Mutating an antibody against a Flavobacteriales substrate-binding protein

Our target is the phosphate/phosphite/phosphonate ABC transporter substrate-binding protein from Flavobacteriales.

Target sequence, possibly a single domain: MKYIIISFLLSVLFIFQGTTHAQNLVPVESTIEHADKLRPCLLVYVDPEPKTLKKAWRDFLKEKYDFKLKGIGFLSNKDVLSAKKVTLPAISPNALDFYTEIVPDANGSQMKVFASYG

Starting antibody Fv, heavy and light chains each numbered sequentially: VH: QVQLVQSGAEVRKPGASVTVSCKTSGYTFTDYNIVWVRQAPGQGLEWMGVIDPEDGETYFAQKFKGRVTLTRDTSTSTVFMELSSLRSDDTAIYYCARRVFNYDGDDLIDYFDFWGQGTLVTVSS VL: DIVMTQSPLSLPVTPGEAASISCRSSQSLVHSDGNIYVDWYLQKPGQSPQLLIYLVSNRYTGVPHRFSGSGSGTEFTLKISRVEAEDVGVYYCMQNLKGYTFGQGTKVEIK

Here is the predicted structure of the unmutated complex.
């Protein structure tokens, strides 16, 4: 996995945790199947239920980075949201595709974040 | 104002391929997905696949994987559907439609708001 | 795969009467976000389909208030409070939780 993307995802999750006051997030490297390929991602478990987490995550990304999360991807998986062709000049001049999967977990939500150059 | 205009009727023999175009206007082409839905004579509606015109990402109903190809041309705001290895039971009207897959407030919505006029594809020996 | 089953398949009505169309899914259509992913479409004779209702009960822009949707879990209903001549056509429910699956259609016609 590319260091720049991983560092970005880690910093986003760290800033998000600070704005929610919900818990200390413990991101771990994992994989997710997307577009018929295994993609590297960061996995976290988060206390809120999926609907609450999705709202907080969408609001955070819009406020902090001006990302507009849209639904896209597999039709059987409304759990994956994306912001495509977003630019973060401080990180890279290249556009990024940013993805989030949020699904139920026993005590809240499982969240996977990943990104790729578009 | 939003308009999807499809190419004209096609006649093909079994084993051939066909391409149907869907030209869009009245909105930003890359902001919405395009779905393809077909309707055999006297039958109901059957979803085939979807394309995101921004990056060309596609997804297909399992029945059509390997036979349908969706592409787009952003310079002409046009989507193309190619169906290969045609059979007589592929005779149908093929529709393109605009997919809205967005948040409306806190609710994620997913529906088809504007449809093309349909393209009859006839497959006969 | 999720199967959508409509009843009745044919519904002759007198203008001004109410009409009710049922749709059942083979599995729950409730998503973890709390939404239920069922739409209703109308295909008038010789026309392309048009959206009527989304997320079970929301009327799409410009859809007359005589159309209403309801349901939960696996059972859904479209009601037309007073059928007008322009309401003839085939009505389809569609699930959009996992891919897209249409019901068989219900043909509404004036008798």
């Amino acid at each position: 996995m590319k260091y720049i993307i991983i560092s970005f995802l880690l910093s986003v999750l760290f800033i998000f945790q600070g704005t929610t006051h919900a818990q200390n997030l413990v991101p771990v490297e994992s994989t997710i199947e997307h577009a018929d390929k295994l993609r590297p991602c960061l996995l976290v478990y988060v206390d809120p239920e999926p609907k609450t987490l999705k709202k907080a995550w969408r609001d955070f990304l819009k406020e902090k980075y001006d990302f507009k999360l849209k639904g896209i991807g597999f039709l059987s998986n409304k759990d994956v949201l994306s912001a495509k062709k977003v630019t973060l000049p401080a990180i890279s001049p290249n556009a990024l595709d940013f993805y989030t999967e949020i699904v139920p977990d026993a005590n809240g939500s499982q969240m996977k974040v990943f990104a790729s150059y578009g | 104002q939003v308009q999807l205009v499809q190419s004209g009727a096609e006649v093909r023999k079994p084993g051939a391929s066909v391409t149907v175009s869907c030209k869009t206007s009245g909105y930003t082409f890359t902001d919405y997905n395009i779905v393809w839905v077909r309707q055999a004579p006297g039958q109901g509606l059957e979803w085939m696949g979807v394309i995101d015109p921004e990056d060309g990402e596609t997804y297909f109903a399992q029945k059509f994987k390997g036979r349908v190809t969706l592409t787009r041309d952003t310079s002409t705001s046009t989507v193309f559907m190619e169906l290969s290895s045609l059979r007589s039971d592929d005779t149908a009207i093929y529709y393109c439609a605009r997919r809205v897959f967005n948040y409306d407030g806190d609710d994620l919505i997913d529906y088809f708001d504007f449809w093309g006029q349909g393209t009859l594809v006839t497959v006969s020996s | 795969d999720i199967v959508m089953t409509q009843s009745p398949l044919s519904l002759p009505v007198t203008p001004g009467e109410a009409a009710s169309i049922s749709c059942r899914s083979s599995q729950s259509l409730v998503h973890s976000d709390g939404n239920i992913y069922v739409d209703w479409y109308l295909q008038k004779p010789g026309q392309s389909p048009q959206l009527l209702i989304y997320l079970v009960s929301n009327r799409y822009t410009g859809v007359p208030h005589r159309f209403s949707g309801s349901g939960s879990g696996t059972e859904f209903t479209l009601k037309i409070s007073r059928v007008e001549a322009e309401d003839v056509g085939v009505y389809y429910c569609m699930q959009n939780l996992k891919g897209y699956t249409f019901g068989q259609g219900t043909k509404v016609e004036i008798k």

All structures and binding effects here are computed, with each outcome coming from a model's assessment of the interface rather than from measurement.

We begin with light Leu97Phe, in CDR-L3, which scores level with the starting design. The leucine only brushes target Leu75, Ser76 and Lys78, and the phenylalanine brushes just Lys78. The larger ring finds no surface to settle against, so the starting design remains the current lead.

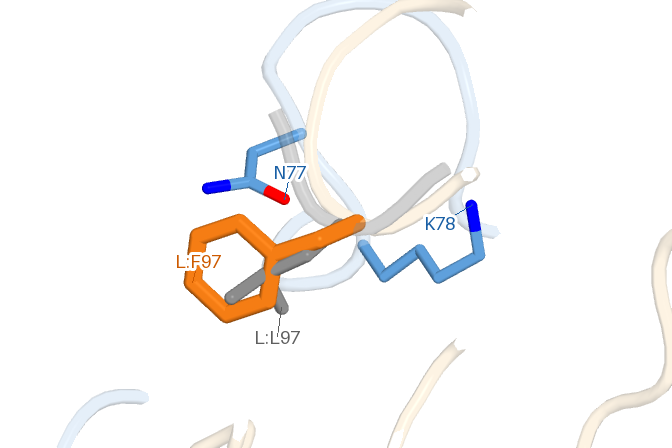
Light Leu97Phe beside target Asn77 and Lys78, with the old side chain gray, the new one orange and target residues blue. These views use one predicted model apiece and draw its polar contacts as dashes; the text follows the consensus of the predictions, so the two can differ.

Heavy Leu108Ile, in CDR-H3, is predicted to be harmless. Leucine rests against target Lys78, whereas isoleucine merely grazes Lys78 and Leu81. Meanwhile heavy Tyr59 picks up target Leu75, which may offset the looser fit. We keep the leucine.

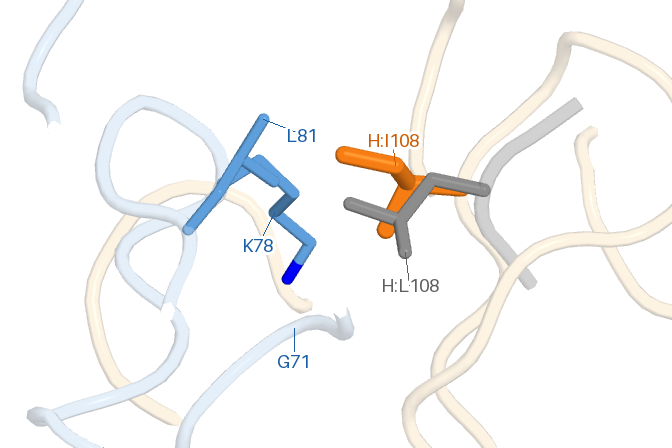
Heavy Leu108Ile with target Gly71, Lys78 and Leu81.

With light Leu97Pro, the modelled interface deteriorates. The mutant has no reliable pose, so we cannot say which contacts suffer. Since phenylalanine is tolerated here, I suspect the backbone: proline restricts its shape and removes an amide hydrogen, right beside light Asn96, which forms a backbone hydrogen bond with target Lys78. We discard it.

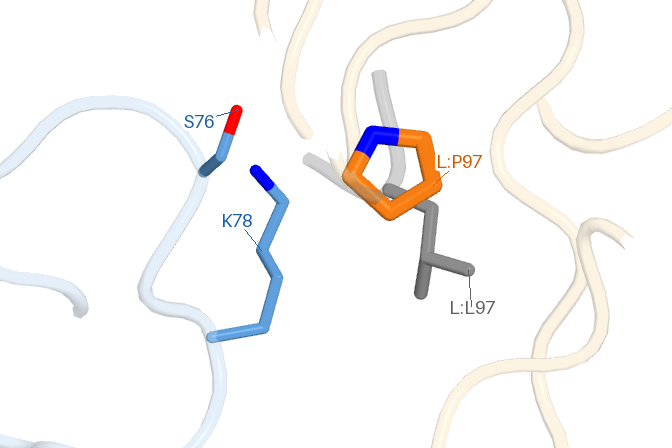
Light Leu97Pro near target Ser76 and Lys78.

Heavy Asp52Gln, in CDR-H2, leaves the modelled interaction about as strong as before. The aspartate forms a salt bridge with target Lys84, while the neutral glutamine only skims Gly73 and Lys84. Heavy Glu57 also loses its bridge to Lys84, but heavy Glu54 gains one to target Lys85. This acidic loop seems able to trade partners among the lysines. The current lead stands.

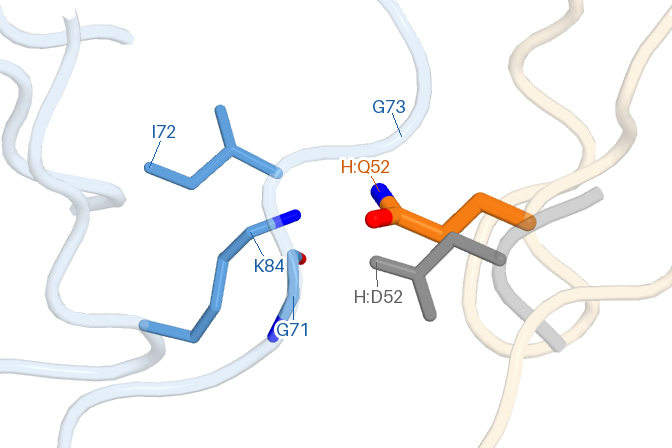
Heavy Asp52Gln with target Gly71, Ile72, Gly73 and Lys84.

Next is light Asn35Thr, in CDR-L1, and it scores above the current lead. The asparagine has no consistent target contact, and the threonine just grazes target Lys51, so direct contact explains little. Elsewhere, light Asp33 gains a salt bridge to target Lys54, heavy Glu54 gains one to target Lys70, and light His31 packs against target Asp79. In exchange, heavy Asp52 loses its bridge to target Lys84, and heavy Phe101 leaves target Ile72 and Lys78. Perhaps the branched threonine shapes its loop for a better overall seating. This mutant becomes the current lead.

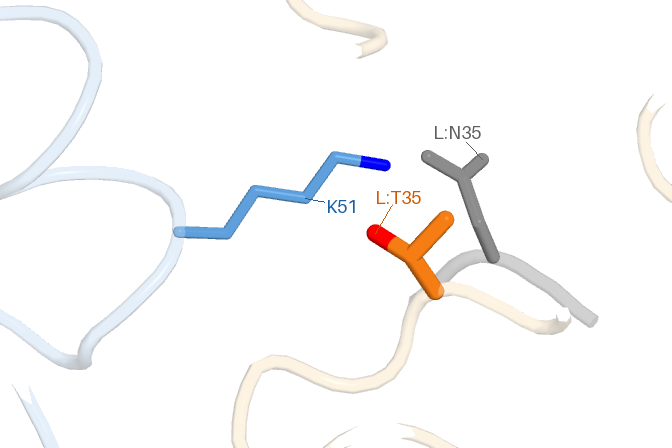
Light Asn35Thr next to target Lys51.

Heavy Tyr59Asp, in CDR-H2, scores about the same as that design. The tyrosine lies against target Leu75; the aspartate keeps that contact and adds a hydrogen bond to target Ser76. Heavy Asp52 regains its bridge to target Lys84, but light Tyr100 lets go of Leu75. Gains and losses apparently balance, and we stay with tyrosine.

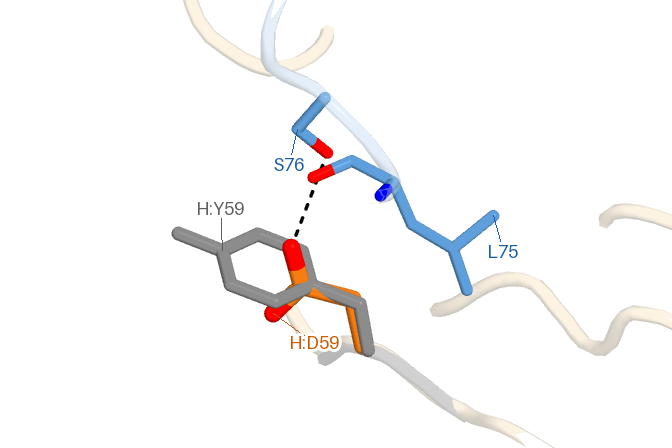
Heavy Tyr59Asp with target Leu75 and Ser76, the old binder superimposed on the new pose.

The modelled interface is essentially unchanged by heavy Arg99Ile, in CDR-H3. The arginine sits close to target Lys78, positive beside positive. Isoleucine removes that pairing without making a lasting contact of its own, while heavy Phe101 returns to target Ile72. The repulsion may simply cost little, and the arginine stays.

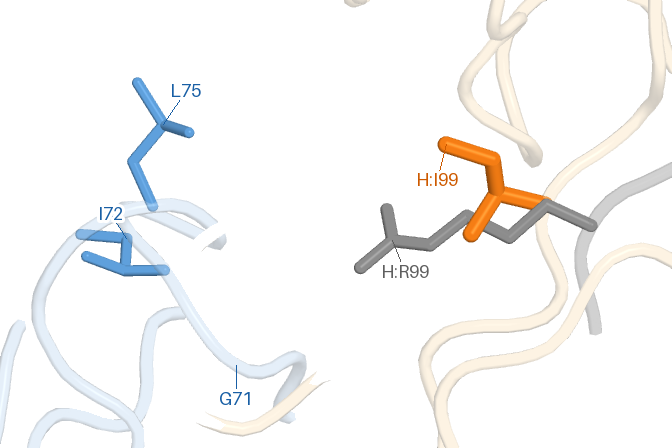
Heavy Arg99Ile near target Gly71, Ile72 and Leu75.

For light Ser32Thr, in CDR-L1, the prediction is that it is harmless. Both side chains hydrogen-bond to target Asp79 and lie against Pro104, as we might expect when the hydroxyl is preserved. Heavy Phe101 regains target Lys78, while heavy Trp47 and light Tyr100 lose target Leu75. With no net benefit from the extra methyl group, we keep serine.

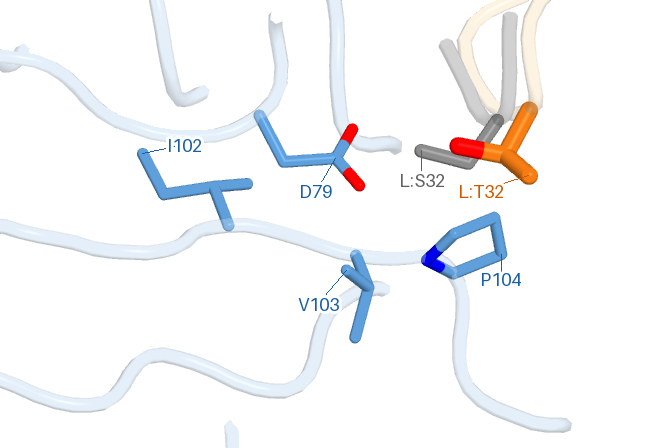
Light Ser32Thr with target Asp79, Ile102, Val103 and Pro104.

Light Leu97Ser scores neither above nor below the current lead. Leucine makes glancing contact with target Leu75 and Lys78, and serine only with Lys78, while contacts elsewhere reshuffle. A large aromatic and a small polar residue are thus both tolerated, which suggests that this side chain contributes little and supports a backbone explanation for proline. Leucine remains.

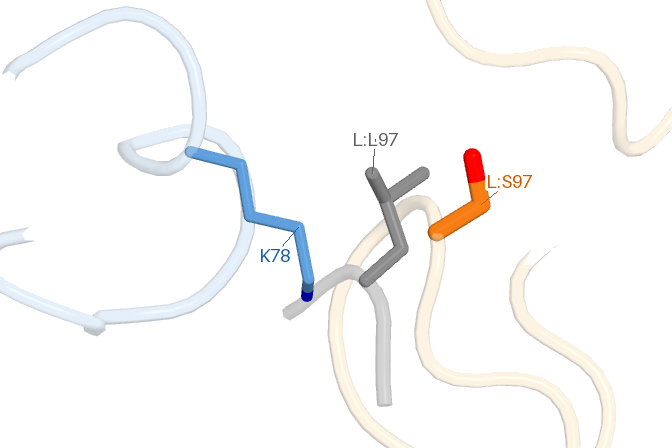
Light Leu97Ser beside target Lys78.

With heavy Asp106Val, in CDR-H3, the modelled interaction gets stronger. The aspartate forms a salt bridge with target Lys55 in the starting design, but in the current lead it only packs there. Valine does that too, and plausibly suits the hydrocarbon stem of a lysine better than an unpaired charge does. Heavy Tyr103 now joins it on Lys55, and light Tyr37 gains target Phe74. Heavy Arg99 is no longer close to target Lys78 and lies against target Leu75, which heavy Trp47 releases. We carry the valine forward alongside light Thr35.

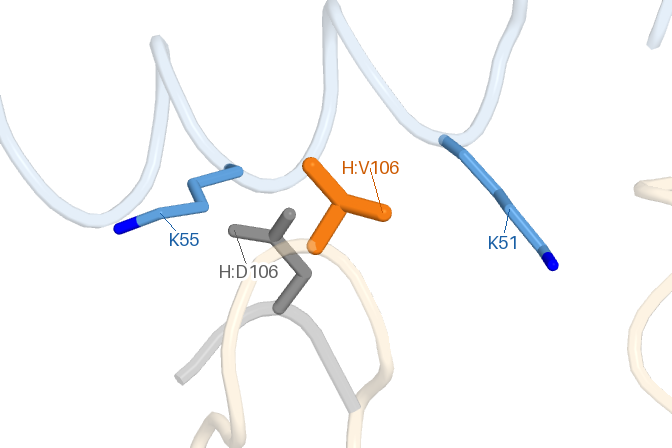
Heavy Asp106Val with target Lys51 and Lys55.

Light His31Lys, in CDR-L1, scores far below this new lead. The histidine packs against target Lys78 and hydrogen-bonds to Asp79. The lysine makes a salt bridge with Asp79, but the Lys78 contact is gone and the antibody adopts a different pose. A long, positive side chain may be hard to accommodate beside Lys78, even with an acid to pair with. We reject it.

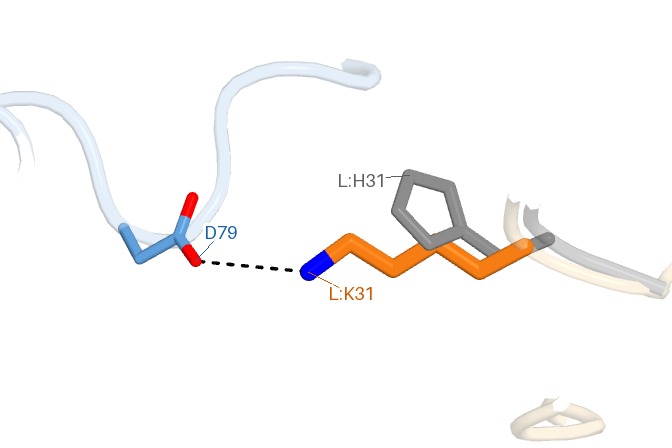
Light His31Lys and target Asp79, with the old binder overlaid on the new pose.

Under heavy Leu108Val, the modelled interface deteriorates sharply. In the current lead this leucine rests on target Phe74, and the shorter valine holds no stable contact. Heavy Val50, Asp52 and Glu57 all lose target Ile72 as well, and gains such as a bridge from heavy Asp55 to target Lys84 do not compensate. Reach probably matters here. Isoleucine, which is tolerated, matches leucine in size, although we saw it in an earlier design with different contacts. Leucine stays.

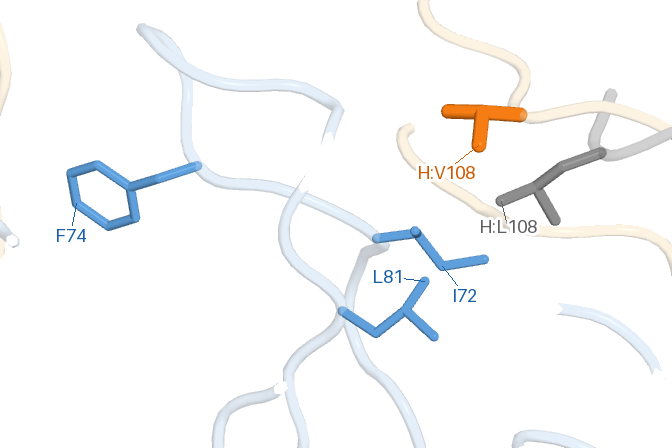
Heavy Leu108Val with target Ile72, Phe74 and Leu81.

Light His31Ser is predicted to be helpful. Serine gives up both the hydrogen bond to target Asp79 and the packing on Lys78, which it now only brushes, and nothing new appears elsewhere. The contacts do not explain the gain. One reading that also fits the lysine mutant is that this spot prefers a small, uncharged residue. The serine joins the current lead.

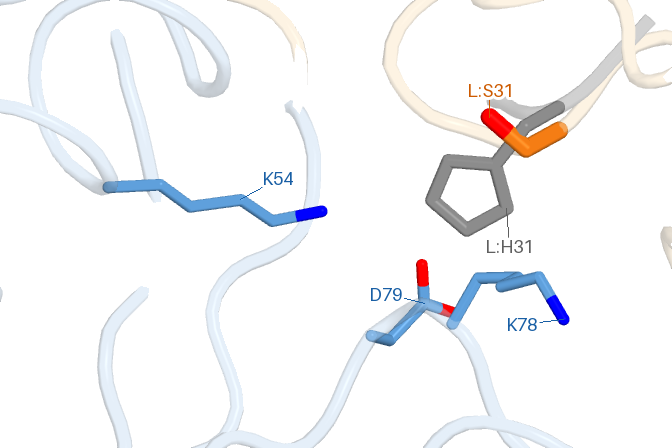
Light His31Ser near target Lys54, Lys78 and Asp79.

The modelled interaction gets weaker with heavy Tyr103Ile, in CDR-H3. Tyrosine lies against target Lys55 and Arg58, and isoleucine touches both and adds Lys54. But its heavy-chain neighbours shift: Arg99 loses target Leu75, Phe101 loses target Leu69, and Leu108 swaps target Phe74 for Lys78. A flat aromatic ring suits positively charged side chains and may also hold this loop in position. We retain tyrosine.

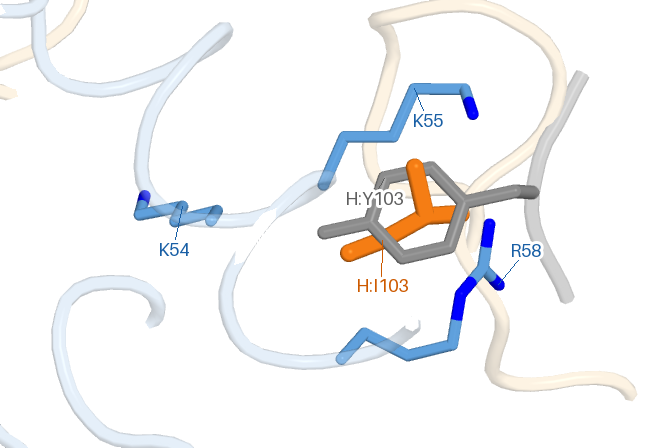
Heavy Tyr103Ile with target Lys54, Lys55 and Arg58.

Light Gly99Lys, in CDR-L3, is predicted to be very harmful. The backbone hydrogen bond between this position and the backbone of target Leu75 survives. Light Tyr37 loses target Phe74, while heavy Tyr103 gains target Leu69 and heavy Asp110 bridges to target Lys78. Those changes hardly account for so large a drop. The loop may need glycine's compactness or flexibility, or the added positive charge may be unwelcome. Glycine stays.

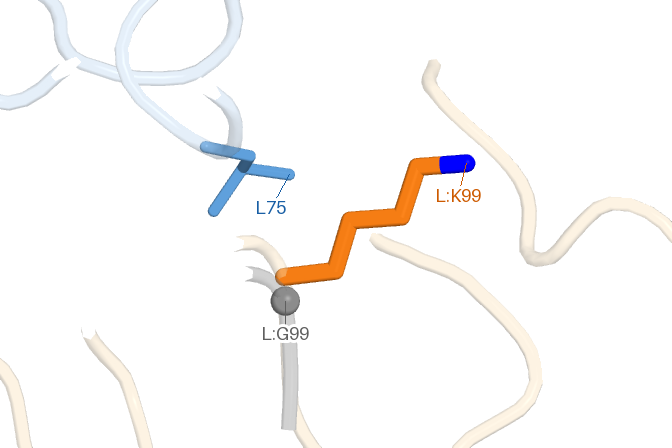
Light Gly99Lys beside target Leu75.

The best design overall therefore carries heavy Asp106Val and light His31Ser/Asn35Thr. It scores far above the starting design, and its interface is predicted with confidence.

Final sequence: VH: QVQLVQSGAEVRKPGASVTVSCKTSGYTFTDYNIVWVRQAPGQGLEWMGVIDPEDGETYFAQKFKGRVTLTRDTSTSTVFMELSSLRSDDTAIYYCARRVFNYDGVDLIDYFDFWGQGTLVTVSS VL: DIVMTQSPLSLPVTPGEAASISCRSSQSLVSSDGTIYVDWYLQKPGQSPQLLIYLVSNRYTGVPHRFSGSGSGTEFTLKISRVEAEDVGVYYCMQNLKGYTFGQGTKVEIK

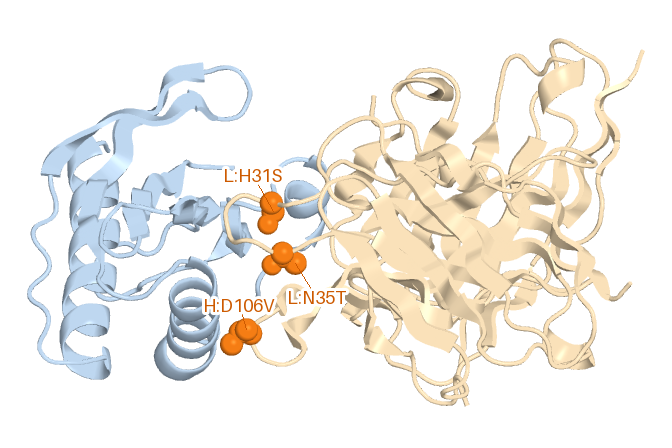
The whole final complex, with the target pale blue, the binder pale orange and side chains that differ from the start as orange spheres.

So what does this target want? The predictions favor hydrophobic and aromatic cover for target Ile72, Phe74 and Leu75. Heavy Val50 and Tyr59 lie on Ile72 and Leu75, with light Tyr100 also on Leu75, while heavy Phe101, heavy Leu108 and light Tyr37 gather on Phe74. They also favor an aromatic ring at heavy 103, against target Lys55 and Arg58.

Around that patch, the favored design meets lysines with acids. Heavy Asp31, Asp52, Glu54, Asp55 and Glu57 share target Lys68, Lys70 and Lys84, heavy Asp107 pairs with target Lys51, and light Asp33 with target Lys54. Light Asn96, Leu97 and Gly99 add backbone hydrogen bonds with target Lys78 and Leu75, and a small hydroxyl side chain at light 32 serves target Asp79. An acid is not always preferred near a lysine, though: valine is favored at heavy 106, along with serine at light 31 and threonine at light 35.

The predictions argue against lysine at light 31 or 99, proline at light 97, shortening heavy Leu108 to valine, and trading the ring of heavy Tyr103 for isoleucine.